Engineer: What surface does the binder cover on this target, an HTH hxlR-type domain-containing protein from Bacteroidota? We start from a nanobody, numbered sequentially along its chain.

Target: MSRIKETSTNFENKNFILSECNETFAISVIRGQWTLLLCCQISLGKKRFSELRTAIPNITDRMLAHELKRMEQNKLITRTVYKEVPLRVEYELTSIAKELIPILEELGAWGKRHRGEIAHNQMSK

Starting nanobody: QVQLVESGGGLVQAGGSLRLSCAASGFDLDPYESAWYRQAPGKEREWVAAIDGDGDETKYADSVKGRFTISRDNAKNTVYLQMNSLKPEDTAVYYCYVDSSPGYWGQGTQVTVSA

Here is the predicted structure of the unmutated complex.
């Protein structure tokens, strides 16, 4: 059985195969400059926008808001608005995201073991 | 200088409408949660409505649901409160709050609804 043709049909079949790959789907959910770090910080008990902003010195308020919105849309966090004076907004990991934490720790361990071999410049350290 | 300036208050008869504006200067509203509060004489300040930074999610106090609409226009750096079907019990000073770090309050605008 030969492979699929190279035309638009080949493109459609390639996209179908990629959409069925669970690893590719998982990467698409956690992909993002700040997603993994935010998961980690929230898992450590940070709940407020200001706490997360302080915990990640290189993130801007606009980047943080964008990433939190994306994480909420991907069901990694929930956002609760408390009707207080002044308003209080808190973020928490969902059960789906809590399942990711040990998986991300293993991914981090792999990264630690191989950083030197894979990275070409000193800024990667 | 960071400032929030509310406008659009005034005197209106019951059943009428007003649109409040909260214009921000010195910072961008875009990433931040914003809310309207109100305080009637002799009462505690109470939450009225809230809107997230891009305007996708809104929430309302039960006393104003269906009558008030919060919205935002990030290009104009302004949050709005459209108040319809006003009642005398809506009489209060209305305050804008932006949950930035640190949070900021406006000076307030008076809304008076006569019977």
């Amino acid at each position: 059985m030969s492979r699929i043709k190279e035309t638009s049909t080949n493109f459609e079949n390639k996209n179908f195969i990629l959409s069925e790959c669970n690893e590719t789907f998982a990467i698409s959910v956690i992909r993002g400059q700040w997603t993994l770090l935010l998961c980690c910080q929230i898992s450590l008990g940070k709940k407020r926008f200001s706490e997360l902003r302080t915990a990640i010195p290189n993130i801007t308020d606009r980047m943080l808001a964008h990433e939190l919105k994306r994480m909420e849309q991907n069901k990694l966090i929930t956002r609760t608005v408390y009707k207080e004076v002044p308003l209080r907004v808190e973020y928490e990991l969902t059960s789906i995201a809590k399942e990711l934490i040990p998986i991300l720790e293993e991914l981090g361990a792999w990264g630690k073991r191989h950083r030197g071999e894979i990275a070409h410049n000193q800024m990667s350290k | 200088q960071v400032q929030l300036v509310e406008s659009g208050g005034g005197l209106v008869q019951a059943g009428g409408s007003l649109r409040l504006s909260c214009a921000a200067s010195g910072f961008d509203l875009d990433p931040y949660e914003s809310a309207w509060y109100r305080q009637a004489p002799g009462k505690e300040r109470e939450w009225v409505a809230a809107i997230d930074g891009d305007g996708d999610e809104t929430k309302y106090a039960d006393s104003v649901k269906g009558r008030f609409t919060i919205s935002r226009d990030n290009a104009k750096n302004t949050v709005y409160l459209q108040m319809n079907s006003l009642k005398p019990e809506d009489t209060a000073v209305y305050y804008c709050y932006v949950d930035s770090s640190p949070g900021y309050w406006g000076q307030g605008t008076q809304v008076t609804v006569s019977a």

Analyst: It covers a helical patch bearing the target's D61, R62 and K69, strands carrying R79, V81 and V89, and the loop from K83 to L87. All structures and outcomes here are computed estimates, which only experiments could confirm.

Engineer: Each round edits the nanobody and is compared with the current lead, initially the starting design. What does P102->D in CDR3 do?

Analyst: Predicted binding is weaker. Neither side chain holds a steady contact with the target, so the contacts offer no explanation.

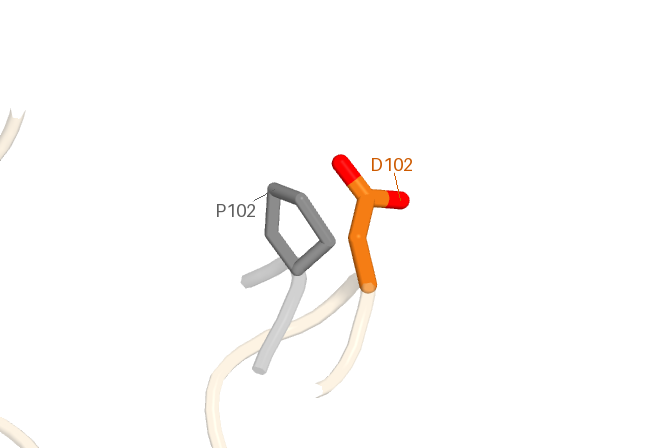
P102->D, with no target residue near enough to draw; close-ups show old side chains in gray, new ones in orange and target residues in blue. Each close-up shows one of several predicted models, with close polar atoms joined by dashes; the text goes by what most predictions agree on, which may be fewer bonds.

Engineer: And D56->Q in CDR2?

Analyst: Predicted affinity is about the same, so the lead stays. Aspartate forms a salt bridge with the target's K69, while glutamine only brushes K69 and Q73. The binder's D52 and D54 also pair with that lysine, perhaps making one partner dispensable.

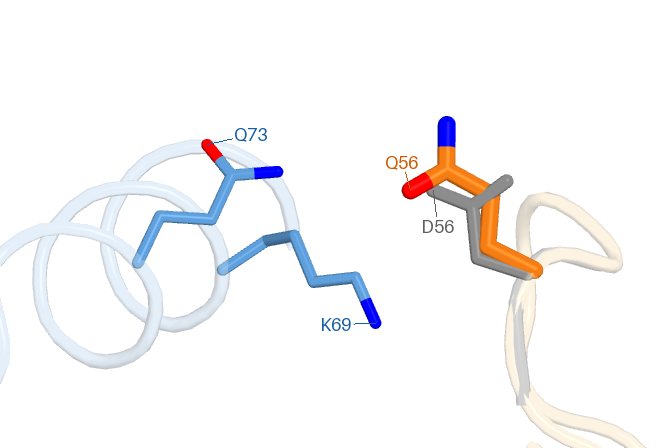
D56->Q beside target K69 and Q73.

Engineer: What about Y97->S in CDR3?

Analyst: The modelled interaction gets far weaker, and no reliable pose emerges. Tyrosine rests against the target's P86 and L87, and serine is probably too small and polar to cover that nonpolar patch.

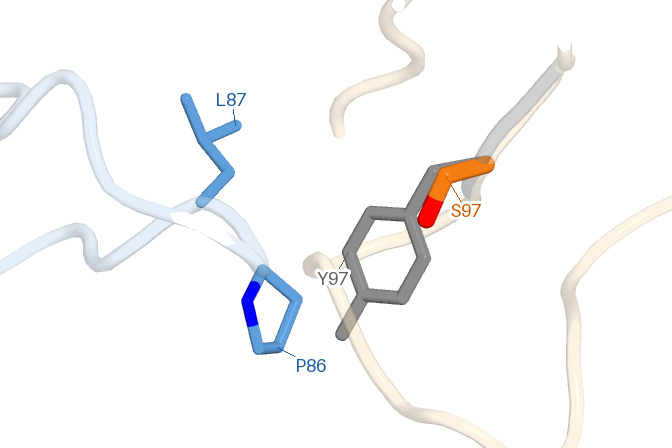
Y97->S laid onto the earlier design's pose, with target P86 and L87.

Engineer: How does P31->A in CDR1 fare?

Analyst: It underperforms in silico. Alanine still touches the target's D61, as proline does, and the binder's D99 even gains a salt bridge to target R48. The cost may lie in losing proline's restraint on the loop.

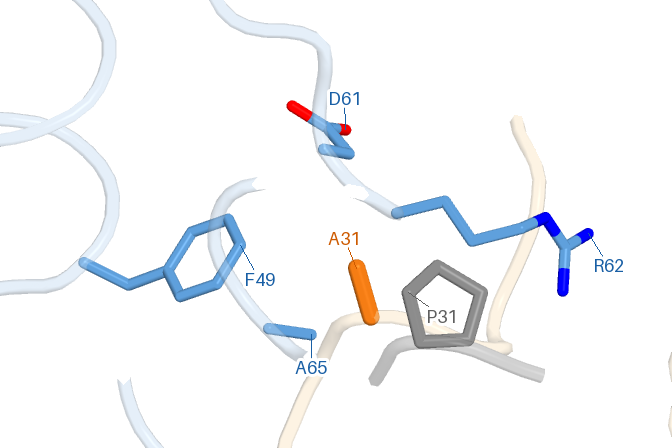
P31->A with target F49, D61, R62 and A65.

Engineer: Suppose E57->D in CDR2 comes with S101->I in CDR3.

Analyst: Predicted binding is stronger, and this becomes the current lead. The shorter acid keeps the salt bridge to the target's R79 without crowding the like charge of E72. Isoleucine packs against target F49, S50 and R53, where serine only grazes the first two. Less repulsion and more buried surface could each help, but their shares are unknown.

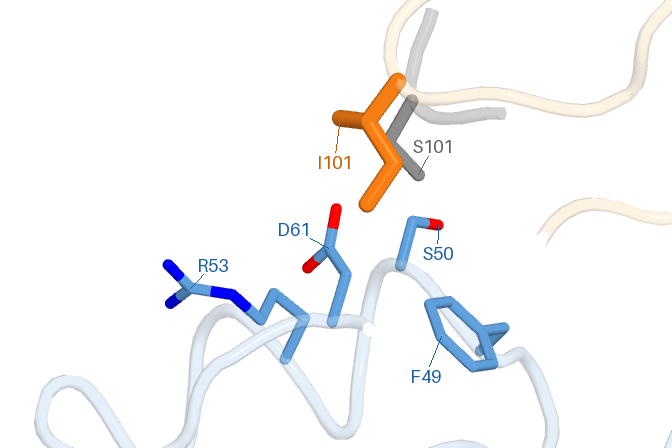
S101->I with target F49, S50, R53 and D61.

Engineer: What happens with Y97->F?

Analyst: The modelled interaction is essentially unchanged, and tyrosine stays. Both rings lie against the target's P86 and L87. Given the serine result, the ring seems to matter and the hydroxyl very little.

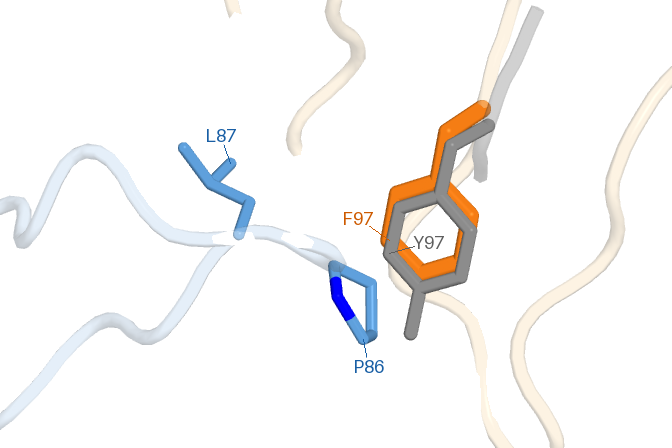
Y97->F against target P86 and L87.

Engineer: And P102->D on the current lead?

Analyst: Predicted affinity is much lower. The position again has no stable contact, and the binder's D30 gains packing on target R62, which hardly explains a loss. Proline may help shape CDR3.

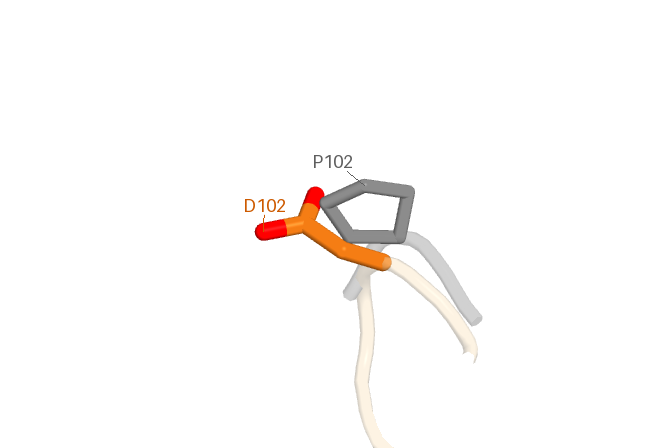
P102->D, with no target residue close enough to show.

Engineer: What about P31->N with D52->N in CDR2?

Analyst: The pair is inferior by the score. Position 31 shifts from the target's D61 to R62, and neutral N52 trades the K69 salt bridge for faint contact with K69 and R79. The binder's E33 also leaves target L87, while its D99 gains a bridge to R48. Either edit could be responsible.

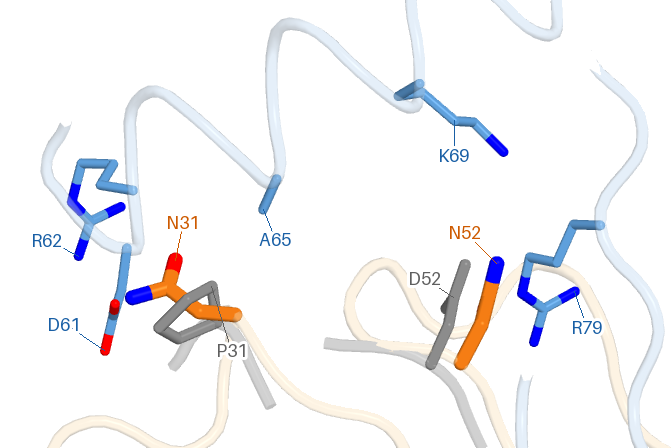
P31->N and D52->N among target D61, R62, A65, K69 and R79.

Engineer: What does E33->D in CDR1 do?

Analyst: It outperforms the current lead in silico and replaces it. Aspartate keeps the salt bridge to the target's R79 but gives up glutamate's packing on L87 and V89. A shorter acid may reach the arginine with less flexibility to lose and less charge beside nonpolar groups.

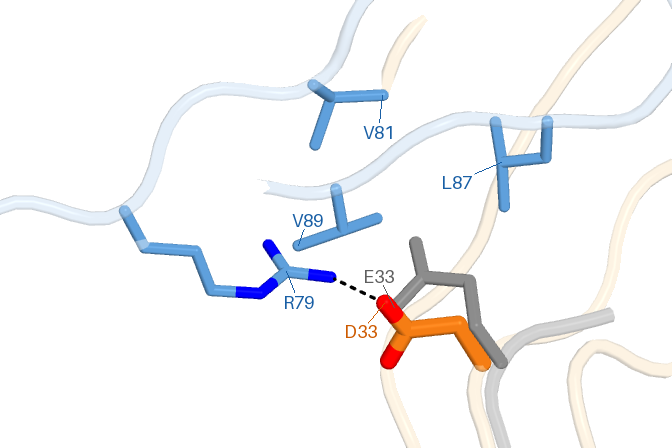
E33->D with target R79, V81, L87 and V89.

Engineer: How about D28->P in CDR1 with G53->P in CDR2?

Analyst: The modelled interaction gets stronger, so both are carried forward. Position 28 gives up a salt bridge to the target's R62 for a glancing touch, and 53 has no steady contact before or after. Elsewhere, the binder's Y32 gains packing on target F49, and its D33 on V89. Stiffer loops might seat those residues better, though neither proline is tested alone.

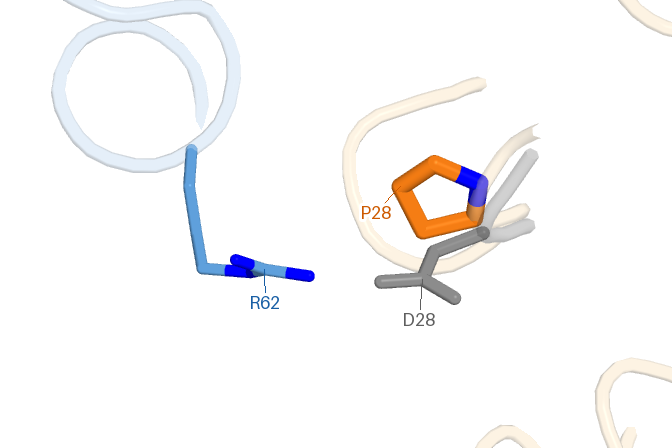
D28->P near target R62.

Engineer: And K59->T in CDR2 with D99->Y in CDR3?

Analyst: Predicted binding is far weaker, with no dependable placement of the binder. In the lead, K59 lies against the target's V81, and D99 skims R48, L87 and V89. Threonine may lack reach, or tyrosine may crowd the site; the pairing leaves that open.

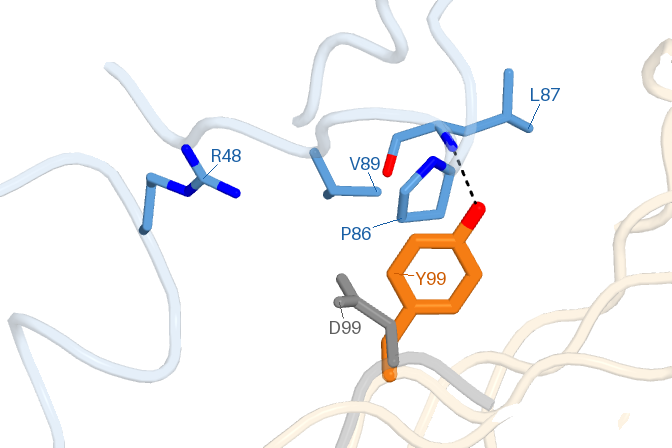
D99->Y with target R48, P86, L87 and V89.

Engineer: What comes of D33->K with D54->V in CDR2?

Analyst: The variant is greatly inferior by the score, and its pose is uncertain. D33 pairs with the target's R79 and touches V89, whereas D54 now only grazes K69. Putting lysine opposite arginine is the likelier problem, although valine may contribute.

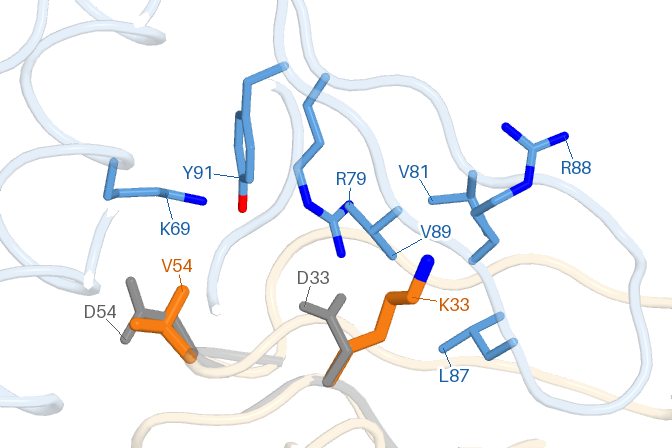
D33->K and D54->V laid onto the earlier design's pose, with target K69, R79, V81, L87 and V89.

Engineer: Take Y32->I in CDR1 with D54->N.

Analyst: Predicted affinity is much lower. Tyrosine packs against the target's F49 and D61 and hydrogen-bonds to D61. Isoleucine keeps none of this, and the binder's I101 loses F49 too. Position 54 brushes target K69 either way, so suspicion falls mainly on 32.

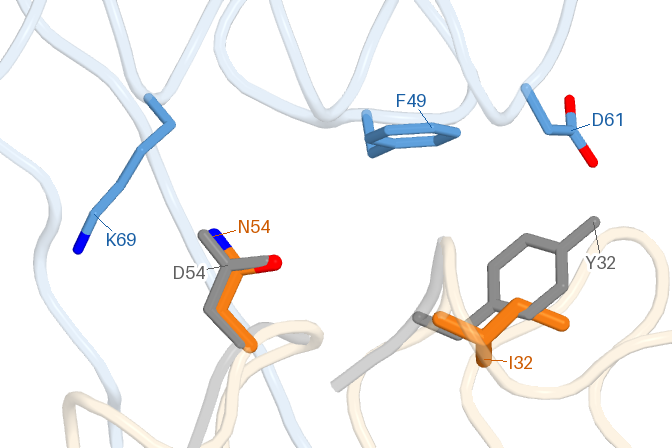
Y32->I and D54->N with target F49, D61 and K69.

Engineer: What about P31->F?

Analyst: The modelled interaction gets weaker. Phenylalanine touches the target's D61 and R62, as proline does in the current lead, but the binder's D30 loses its salt bridge to R62. As with alanine, replacing proline may alter how the loop sits.

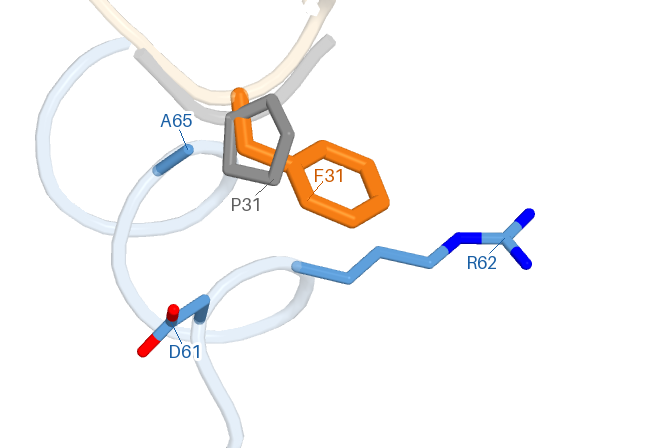
P31->F with target D61, R62 and A65.

Engineer: And D52->Q combined with Y97->F?

Analyst: Together they underperform in silico. Glutamine swaps the salt bridge to the target's K69 for hydrogen bonds to K69 and E72 and packing on R79, while the binder's D54 settles against K69. F97 retains target P86 and L87 and made little difference earlier, which points to glutamine despite its extra contacts.

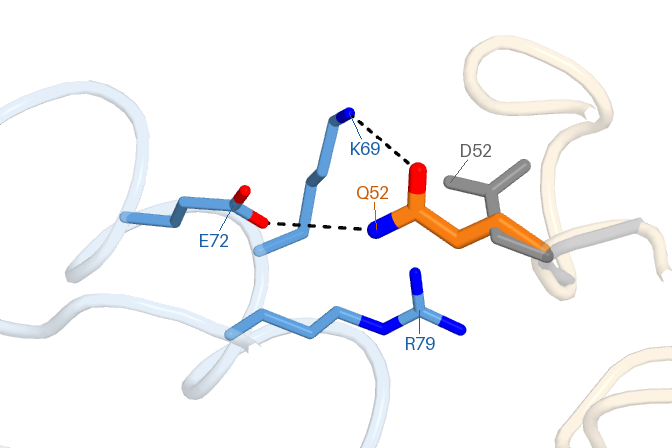
D52->Q with target K69, E72 and R79.

Engineer: How does D52->S with I101->S compare?

Analyst: Predicted binding holds about level, and the lead stays. S52 loses the bridge to the target's K69 and just reaches R79. S101 gives up packing on target F49 and R53, but keeps S50 and adds a backbone hydrogen bond to R53. The effects may offset, yet neither original residue looks indispensable. Glutamine's trouble at 52 may therefore involve size rather than charge alone.

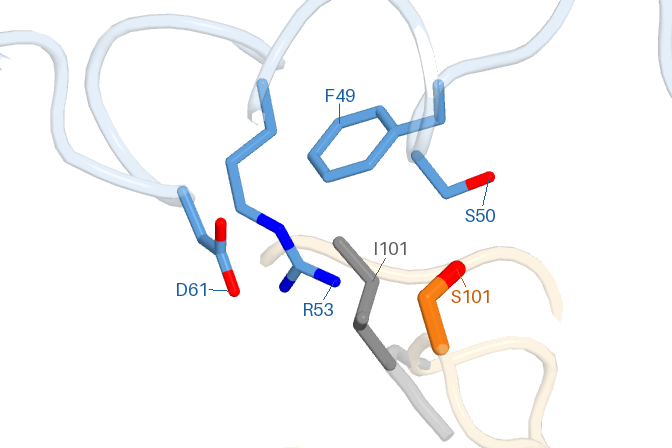
I101->S with target F49, S50, R53 and D61.

Engineer: What does Y32->A do?

Analyst: Predicted affinity is lower. Alanine loses the packing on the target's F49 and D61, along with the hydrogen bond. This single edit shows that the tyrosine contributes in the model, probably by serving both an aromatic and an acidic partner.

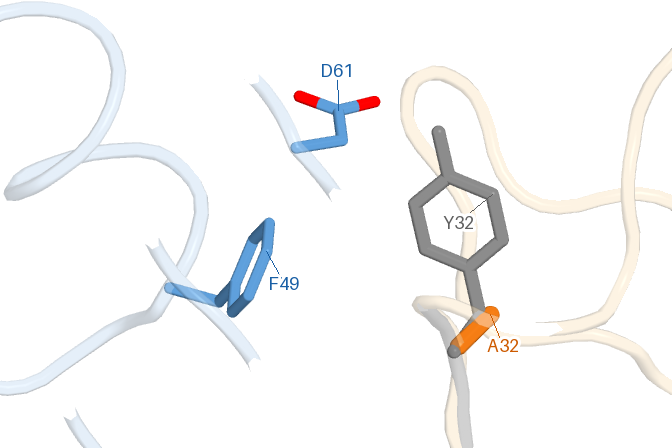
Y32->A near target F49 and D61.

Engineer: Consider D30->P with D33->Y, both in CDR1.

Analyst: Predicted binding is much weaker. Proline reduces the salt bridge with the target's R62 to a slight touch. Tyrosine replaces the bridge to target R79 with a hydrogen bond and packs against R79, V81, L87 and V89. That broader contact apparently cannot offset two lost charge pairs, though the edits cannot be separated.

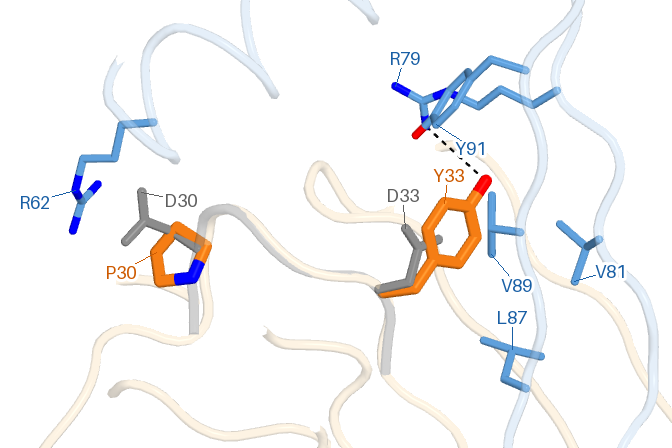
D30->P and D33->Y with target R62, R79, V81, L87, V89 and Y91.

Engineer: And Y32->S with D54->N?

Analyst: This is inferior by the score. Serine loses tyrosine's hold on the target's F49 and D61, while N54, like aspartate, grazes K69. The drop is milder than with isoleucine alongside the same N54, so a branched side chain at 32 may carry an extra cost.

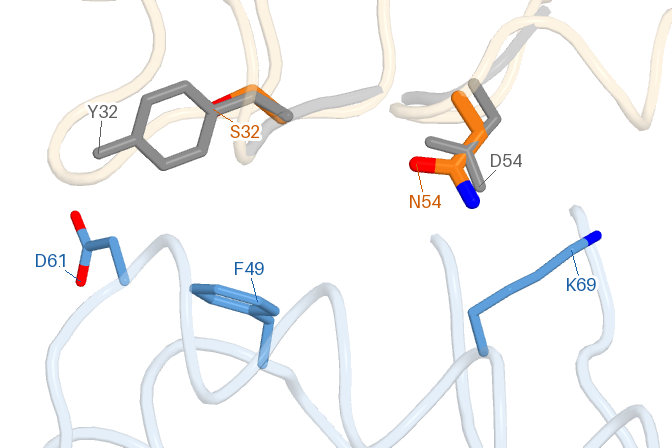
Y32->S and D54->N with target F49, D61 and K69.

Engineer: Which design comes out best overall?

Analyst: The one carrying D28->P, E33->D, G53->P, E57->D and S101->I. Its predicted binding is far stronger than the starting design's, and its interface is modelled with confidence.

Final nanobody: QVQLVESGGGLVQAGGSLRLSCAASGFPLDPYDSAWYRQAPGKEREWVAAIDPDGDDTKYADSVKGRFTISRDNAKNTVYLQMNSLKPEDTAVYYCYVDSIPGYWGQGTQVTVSA

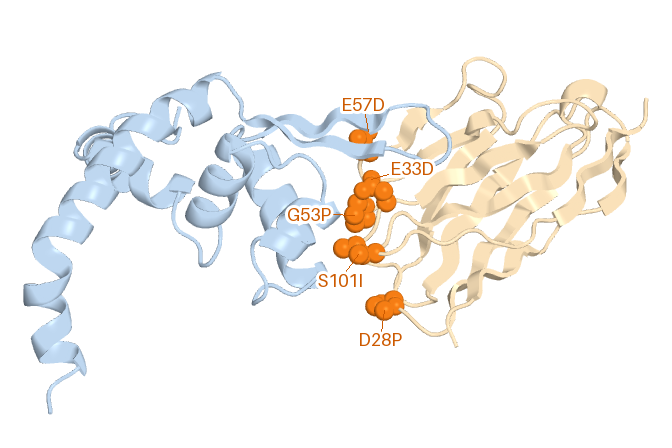
The final complex, with the target in pale blue, the binder in pale orange and side chains that differ from the start as orange spheres.

Engineer: So what does this target want from a binder?

Analyst: The predictions favor short acids facing its basic residues: binder D33 and D57 at R79, and D30 at R62. Binder D52 and D56 pair with target K69, though each can be replaced in some settings.

They also favor tyrosine at binder position 32, against target F49 and D61, and an aromatic ring at 97, against P86 and L87. Framework residues Y37, W47 and W105, never edited, cover the target's K83 to L87 loop. Binder K59 rests on target V81, and I101 suits the F49 patch without appearing essential. Prolines are favored at binder positions 31 and 102, and as a pair at 28 and 53.

The predictions argue against removing the ring at 32 or 97 and against aspartate at 102. With less certainty, since these edits come in pairs, they disfavor lysine or tyrosine at 33, an amide at 52, and T59 together with Y99.